Interviewer: What is the target?

Designer: Phenyloxazoline synthase MbtB from Rhodococcus, possibly just one domain of it. The site is an acidic patch of helix and loop, and the binder is a nanobody.

Interviewer: The target sequence is: MSSAPSTVPTRDRIRADVADVLDVPVTEIDDDANLLDEGMDSVRVMALVERWRADGVQVDLVDLVGEPTLDAWFEVTAAR

The starting nanobody, numbered sequentially, is: QVQLVESGGGLVQAGDSLTLSCAASGRTSSLYRMGWFRQHPGKEREFVASISLRTGATYYADSVKGRFTISRDDVKNMVYLQMNSLKPEDTAVYYCAATAHIRNGKRPSRADYWGQGTQVTVSS

Predicted complex (target, then binder):
Amino acid sequence: MSSAPSTVPTRDRIRADVADVLDVPVTEIDDDANLLDEGMDSVRVMALVERWRADGVQVDLVDLVGEPTLDAWFEVTAAR
Amino acid sequence: QVQLVESGGGLVQAGDSLTLSCAASGRTSSLYRMGWFRQHPGKEREFVASISLRTGATYYADSVKGRFTISRDDVKNMVYLQMNSLKPEDTAVYYCAATAHIRNGKRPSRADYWGQGTQVTVSS
Repeated sequence: MSSAPSTVPTRDRIRADVADVLDVPVTEIDDDANLLDEGMDSVRVMALVERWRADGVQVDLVDLVGEPTLDAWFEVTAAR
Repeated sequence: QVQLVESGGGLVQAGDSLTLSCAASGRTSSLYRMGWFRQHPGKEREFVASISLRTGATYYADSVKGRFTISRDDVKNMVYLQMNSLKPEDTAVYYCAATAHIRNGKRPSRADYWGQGTQVTVSS
């Protein structure tokens, strides 16, 4: 298995990963929406943590649940 | 498109209860959240309550917590606002609102669909 590149994720990649775990179209998620209200439970957040760590992103569950928005998660993941 | 129709408004006395209903029709499967806003005379619309159609999670404005309850009936595509212990300050036009996006839904500008409103008047 090839390793994932250790690069800064794009914001579109973060949006797509979030949309995927919520099973909704990415175009239907506003960047400032509270994701916990719409099904981003701890299991789904941990799946994102594991996915992004596999890409080399330094992130923990606590970093994400404190402000559960794409806007905040762009900062936590250093997405460009 | 989605249409929202409110019903159940009227004139009541302080301390009374009233239930508002909102019927959604059209492409309702595209909706993520429904809720209620109200507009006092001469004021901007303000958030009252909302409910997620995906999870059932609810939010309430501080001014109505403990007195108002939002609920839904997914089979009938209905959302209800049970208003107990009504006060003259609750007098307003109440609007049903819905979003077709995962949004910060406490702002009127973020709603995608609106009803025409129903008047609630609470006399002292």

Which residues form the site?

Designer: The target offers Glu28, Asp30, Asp32, Asp37 and Glu38, alongside hydrophobic Leu22, Val24 and Ile29. All structures and binding outcomes here are computed, not measured.

Interviewer: Can the first candidate, Y59I/I102V, be regarded as beneficial?

Designer: No, it is predicted to be highly detrimental, with no reliable pose. Binder Tyr59 hydrogen-bonds to target Asp37, while Ile102 in CDR3 rests against target Val24, Ile29 and Glu38. Losing the hydroxyl or shrinking the hydrophobic contact could be responsible.

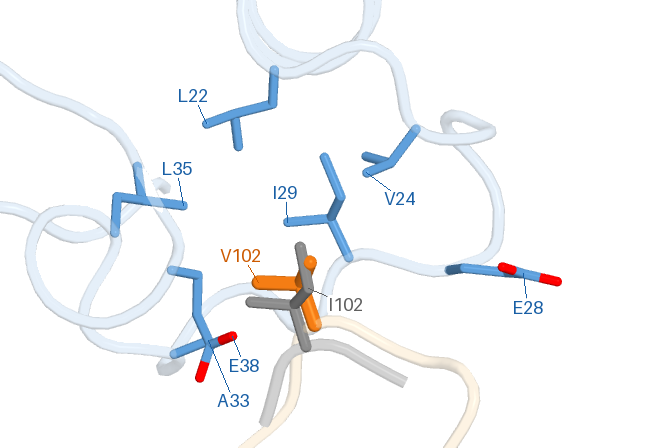
I102V near target Val24, Ile29 and Glu38, with the old side chain gray, the new orange and target residues blue. In every panel, a dashed line is a polar contact in that particular model; the description keeps to bonds found in a majority of the models.

Interviewer: Does I102K/N104L make the binder stick better?

Designer: No, predicted binding is much worse. Lysine brings charge to Ile102's partly hydrophobic seat, which may be costly. Binder Asn104 only grazes target Asp32 and Ala33, but its swap could contribute.

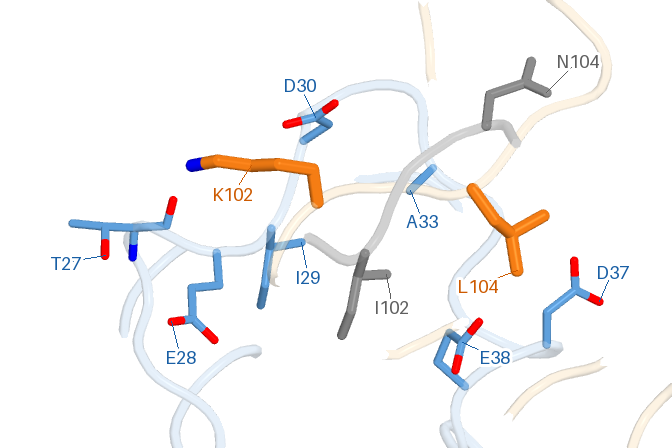
I102K/N104L overlaid on the earlier pose, near target Ile29 and Ala33.

Interviewer: Would Y32D/R110H bind better or worse than the current lead, still the starting design?

Designer: Far worse, by prediction. Binder Tyr32 in CDR1 touches target Val24 and hydrogen-bonds to Glu28, which aspartate would probably repel. Binder Arg110 forms salt bridges with target Asp30 and Asp32, which a shorter, mostly neutral histidine is unlikely to keep.

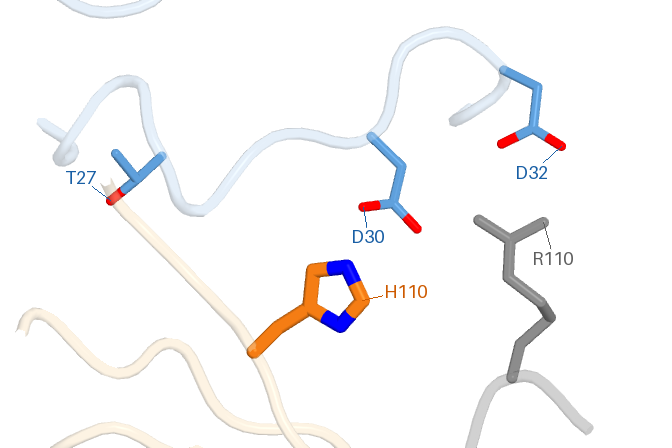
R110H overlaid on the earlier pose, near target Asp30 and Asp32.

Interviewer: Does S52D/R110K strengthen or weaken the complex?

Designer: It greatly weakens the modelled complex. Binder Ser52 in CDR2 hydrogen-bonds to target Glu38, so aspartate would put like charges together. Lysine keeps Arg110's charge but may not span two aspartates.

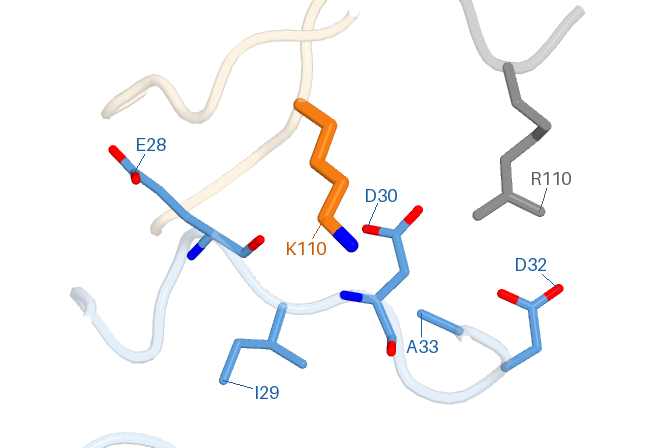
R110K overlaid on the earlier pose, near target Asp30 and Asp32.

Interviewer: What would you expect from Y32R alone?

Designer: Probably weaker binding. Arginine looks a good match for target Glu28, yet no dependable pose emerges. I infer that Tyr32's ring, lying against target Val24 and Glu28, offers a fit that charge cannot replace.

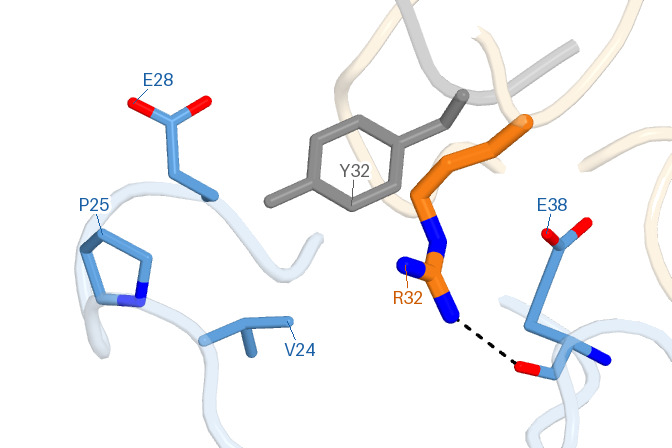
Y32R near target Val24 and Glu28.

Interviewer: Is R54I/G105L beneficial?

Designer: No, it is predicted to be detrimental. Binder Arg54 hydrogen-bonds to the backbone of target Leu22 and Glu38, which isoleucine's side chain cannot do. Binder Gly105 has no stable contact, though leucine could restrict CDR3's shape.

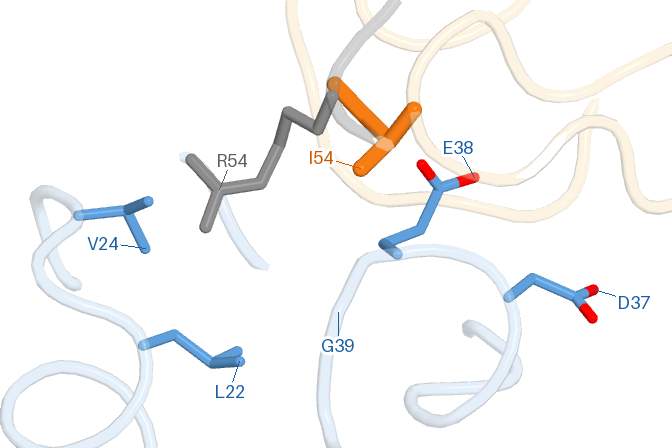
R54I near target Leu22 and Glu38.

Interviewer: Does pairing I102K/R110H improve binding?

Designer: No, the prediction is much worse. It probably disturbs both Ile102's hydrophobic contact and Arg110's salt bridges, and the positions' separate costs remain unknown.

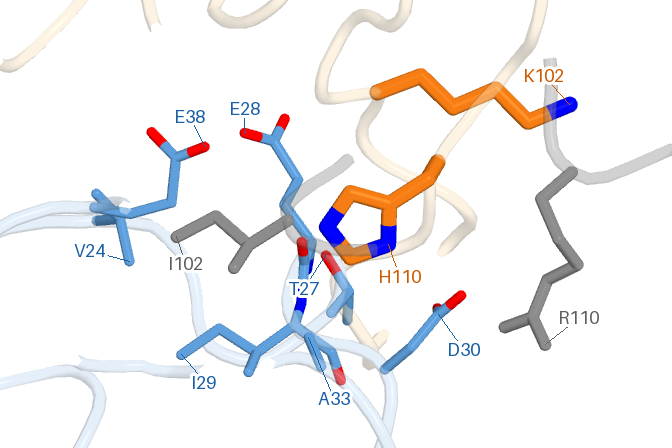
I102K/R110H overlaid on the earlier pose, near target Val24, Ile29 and Asp30.

Interviewer: Is R33K better or worse than the current lead?

Designer: Far worse in the model, with no trustworthy pose. Binder Arg33 in CDR1 forms a salt bridge with target Glu38. Lysine retains the charge, so its different shape or hydrogen bonding may fit poorly here.

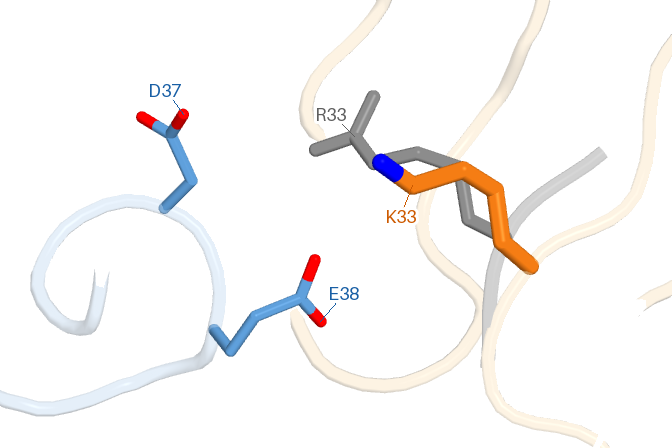
R33K near target Asp37 and Glu38.

Interviewer: Does S52N/N104A strengthen the complex or weaken it?

Designer: It sharply weakens the predicted complex. Asparagine can hydrogen-bond, but may be too large to copy Ser52's bond to target Glu38. Trimming the binder's Asn104 might also matter.

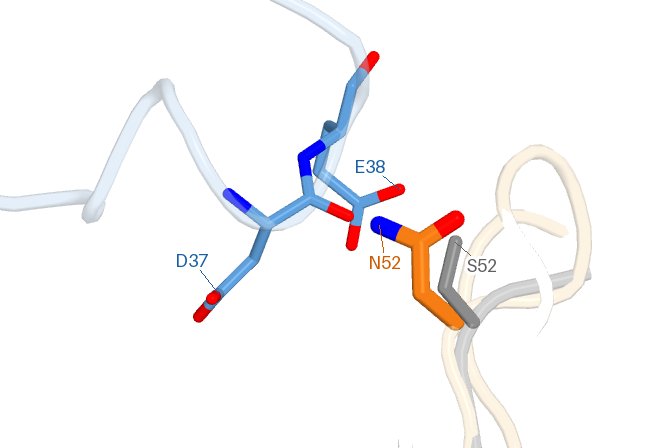
S52N overlaid on the earlier pose, near target Asp37 and Glu38.

Interviewer: What should T55V/I102S do?

Designer: Probably weaken binding a great deal. Binder Thr55 in CDR2 touches target Glu38 and hydrogen-bonds to Asp37's backbone. Valine gives up that bond, while serine removes most of Ile102's hydrophobic surface. This pair alone cannot separate the effects.

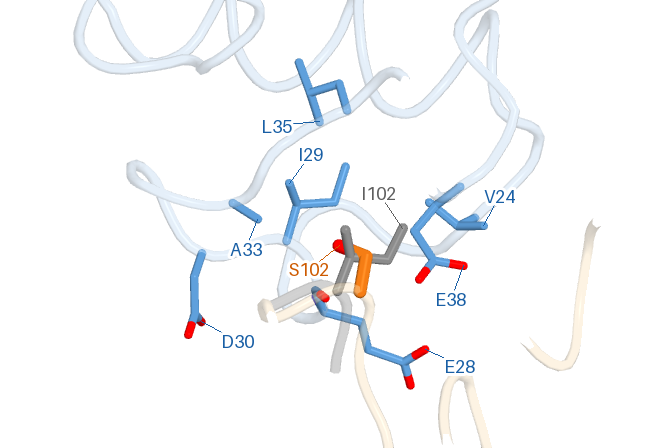
I102S overlaid on the earlier pose, near target Val24, Ile29 and Glu38.

Interviewer: Would you call A100I/H101F beneficial?

Designer: No, strongly detrimental by prediction. In CDR3, Ala100 brushes target Glu28 and His101 leans on it. Two larger side chains may crowd that spot or shift neighboring Ile102.

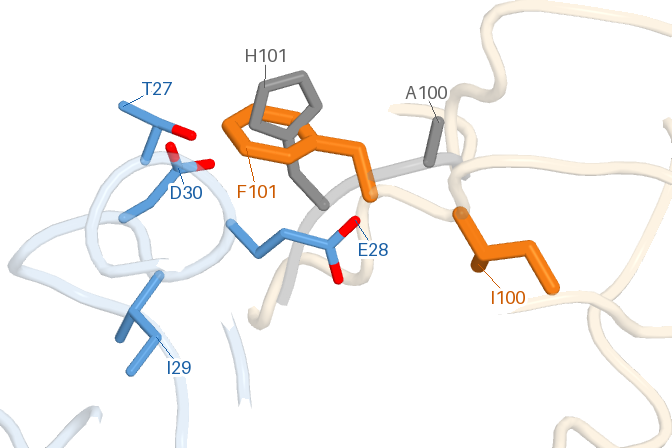
A100I/H101F near target Glu28 and Asp30.

Interviewer: Does S52Y help the binder stick?

Designer: No, computed binding is much worse. Tyrosine keeps a hydroxyl but carries it far beyond where serine meets target Glu38. All the position 52 variants are consistent with a need for something small.

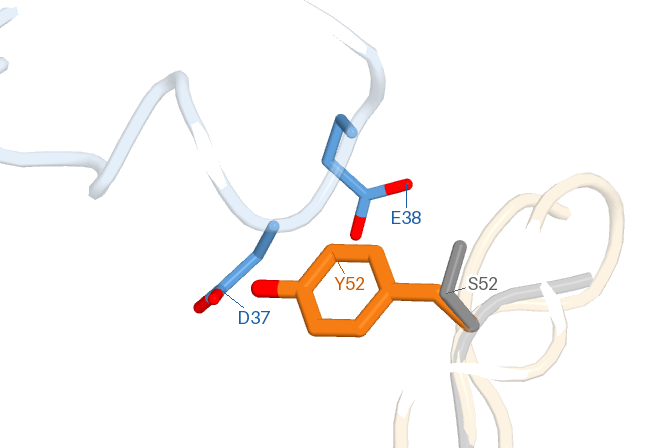
S52Y overlaid on the earlier pose, near target Asp37 and Glu38.

Interviewer: Would N104R bind better or worse?

Designer: Far worse, as modelled, despite acidic target Asp32 nearby. Asn104's faint contacts don't explain this; perhaps it supports the loop's shape.

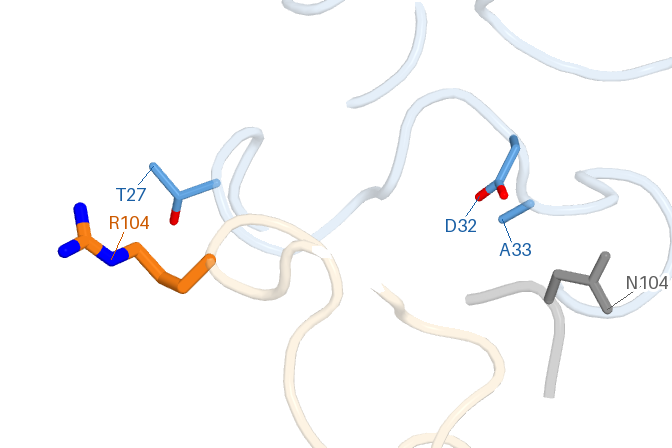
N104R overlaid on the earlier pose, near target Asp32 and Ala33.

Interviewer: Does T55V/H101M strengthen or weaken the complex?

Designer: It greatly strengthens the predicted complex and becomes the current lead. Binder Val55 still lies against target Glu38, and Met101 against Glu28. Thr55's hydrogen bond to the backbone of target Asp37 goes, but binder Arg33 gains one there. Binder Arg103 stops packing against target Asp30.

Both new side chains may suit the carbon stems of those glutamates, though neither can take sole credit. Since T55V is tolerated here, I102S looks the likelier problem in their earlier pairing.

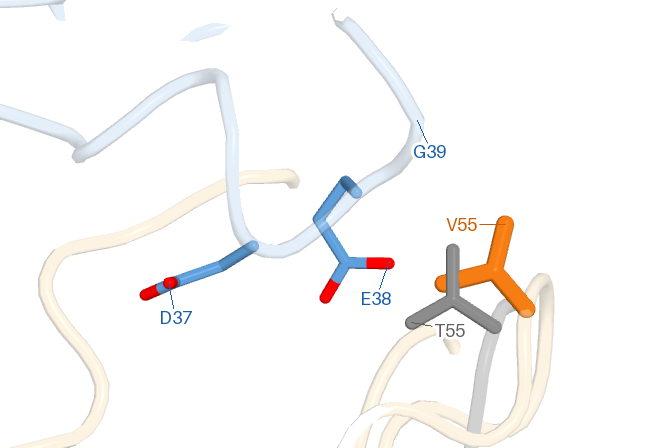
T55V near target Asp37, Glu38 and Gly39.

Interviewer: On that lead, what do you expect from I102L/N104F?

Designer: Probably much weaker binding. Leucine branches differently from Ile102 and may fit poorly against target Val24 and Ile29. Phenylalanine also alters binder position 104, already seen to be sensitive.

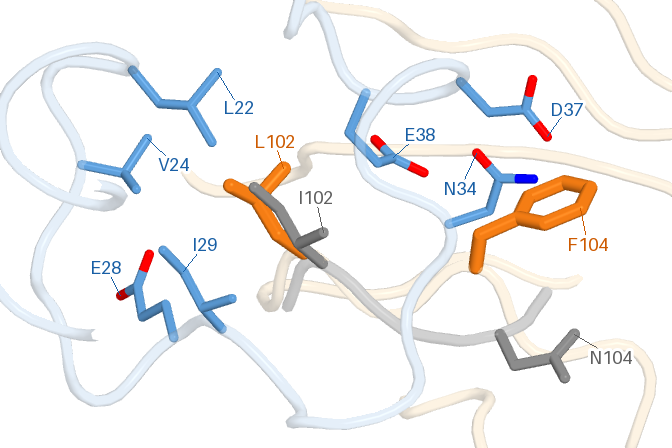
I102L/N104F near target Val24, Ile29 and Glu38.

Interviewer: Can R33S/Y59V be regarded as beneficial?

Designer: Yes, it is predicted to help, and both swaps carry forward. Ser33 hardly reaches target Glu38, giving up arginine's salt bridge and its hydrogen bond to Asp37's backbone. Val59 keeps touching target Asp37 without tyrosine's hydrogen bond. Meanwhile, binder Val55 gains contact with target Gly39, Met101 with Asp30, and Asn104 with Asp32.

Smaller side chains may let the surfaces settle closer. Arg33's salt bridge is evidently dispensable in this setting, so R33K's result probably reflects more than losing it.

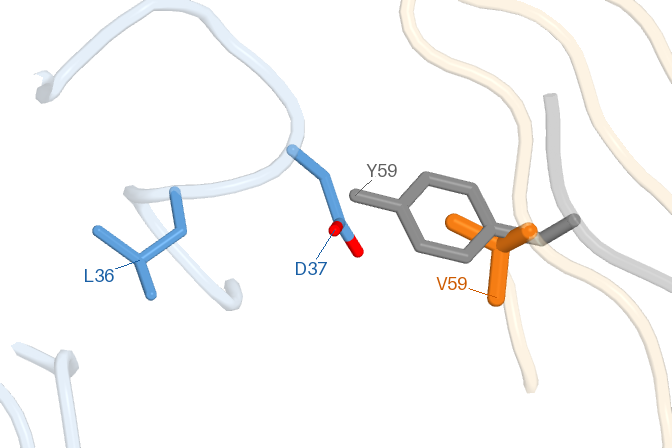
Y59V near target Leu36 and Asp37.

Interviewer: Does adding S109E make it stick better?

Designer: Yes, predicted binding improves, making this the current lead. Neither serine nor glutamate at this CDR3 position holds a lasting contact with the target, so contacts don't explain the gain. An effect on loop shape is possible.

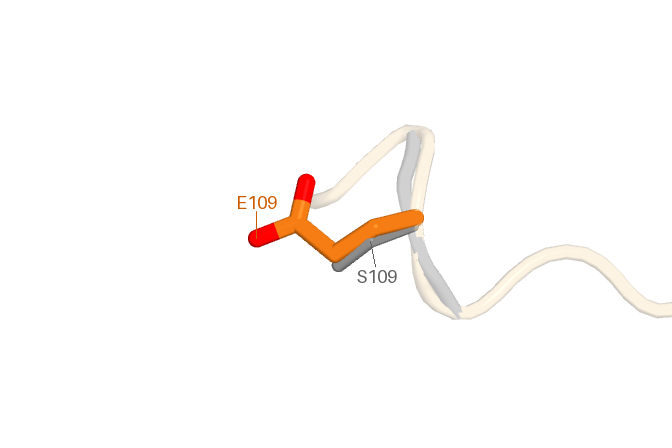
S109E, with no target residue close enough to draw.

Interviewer: Is A57D/N104W better or worse than that?

Designer: Far worse, by prediction. Binder Ala57 in CDR2 just skims target Asp37, which aspartate could repel. Asn104 now sits against target Asp32, where tryptophan may not fit.

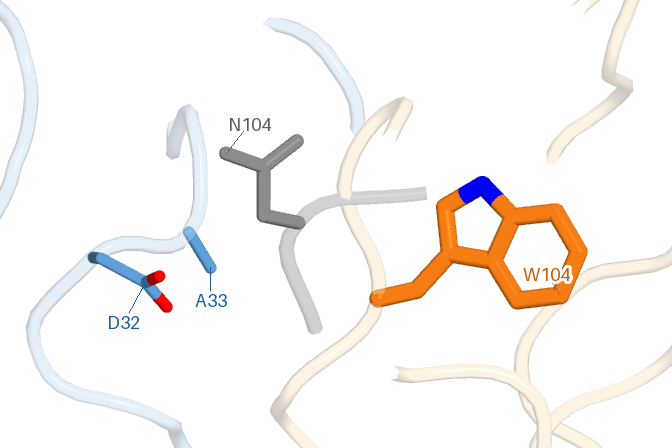
N104W overlaid on the earlier pose, near target Asp32 and Ala33.

Interviewer: Does I102V/N104Y strengthen or weaken binding?

Designer: It weakens predicted binding greatly, leaving no credible pose. Valine shortens Ile102's reach toward target Val24 and Ile29, and tyrosine may disrupt Asn104's fit beside target Asp32. Either could be responsible.

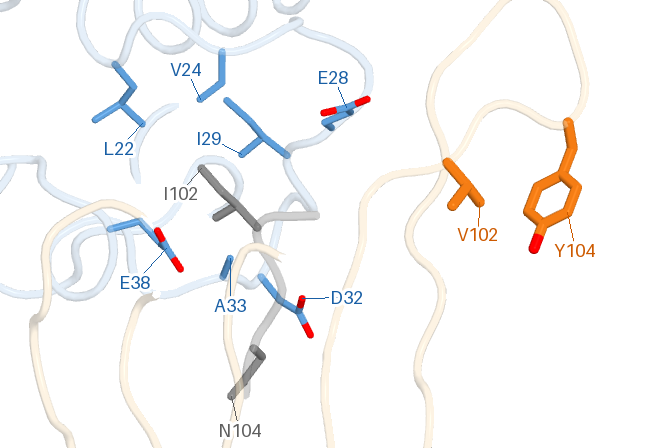
I102V/N104Y overlaid on the earlier pose, near target Val24, Ile29 and Asp32.

Interviewer: Which design is best overall?

Designer: R33S/T55V/Y59V/H101M/S109E, predicted to bind far better than the start, with a confidently modelled interface. Its sequence is: QVQLVESGGGLVQAGDSLTLSCAASGRTSSLYSMGWFRQHPGKEREFVASISLRVGATVYADSVKGRFTISRDDVKNMVYLQMNSLKPEDTAVYYCAATAMIRNGKRPERADYWGQGTQVTVSS

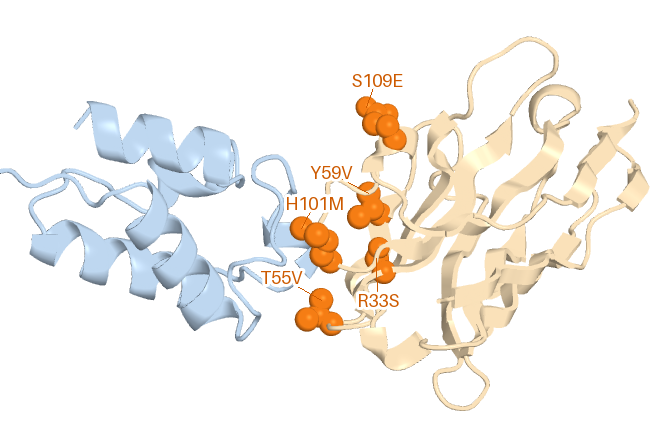
The final complex, with the target pale blue, the binder pale orange and changed side chains as orange spheres.

Interviewer: What does this target want from a binder?

Designer: The predictions favor a hydrophobic center ringed by polar contacts. Binder Ile102 meets target Val24, Ile29 and Glu38, while its backbone hydrogen-bonds to that of Glu28 and Asp30. Every candidate replacing it fares much worse, though always alongside another swap.

Around it, they favor binder Tyr32 against target Glu28, and small Ser52 and long Arg54 bonding to Glu38. Binder Arg103, Arg107 and Arg110 supply salt bridges to target Asp30 and Asp32. Modest nonpolar side chains suit binder positions 55, 59 and 101, together with serine at 33 and glutamate at 109, away from the target.

They argue against bulk at binder position 52, replacing Asn104, and probably acids facing the target's acids. Positive charge alone is no remedy: Y32R and N104R both lower predicted binding, even on this acidic surface.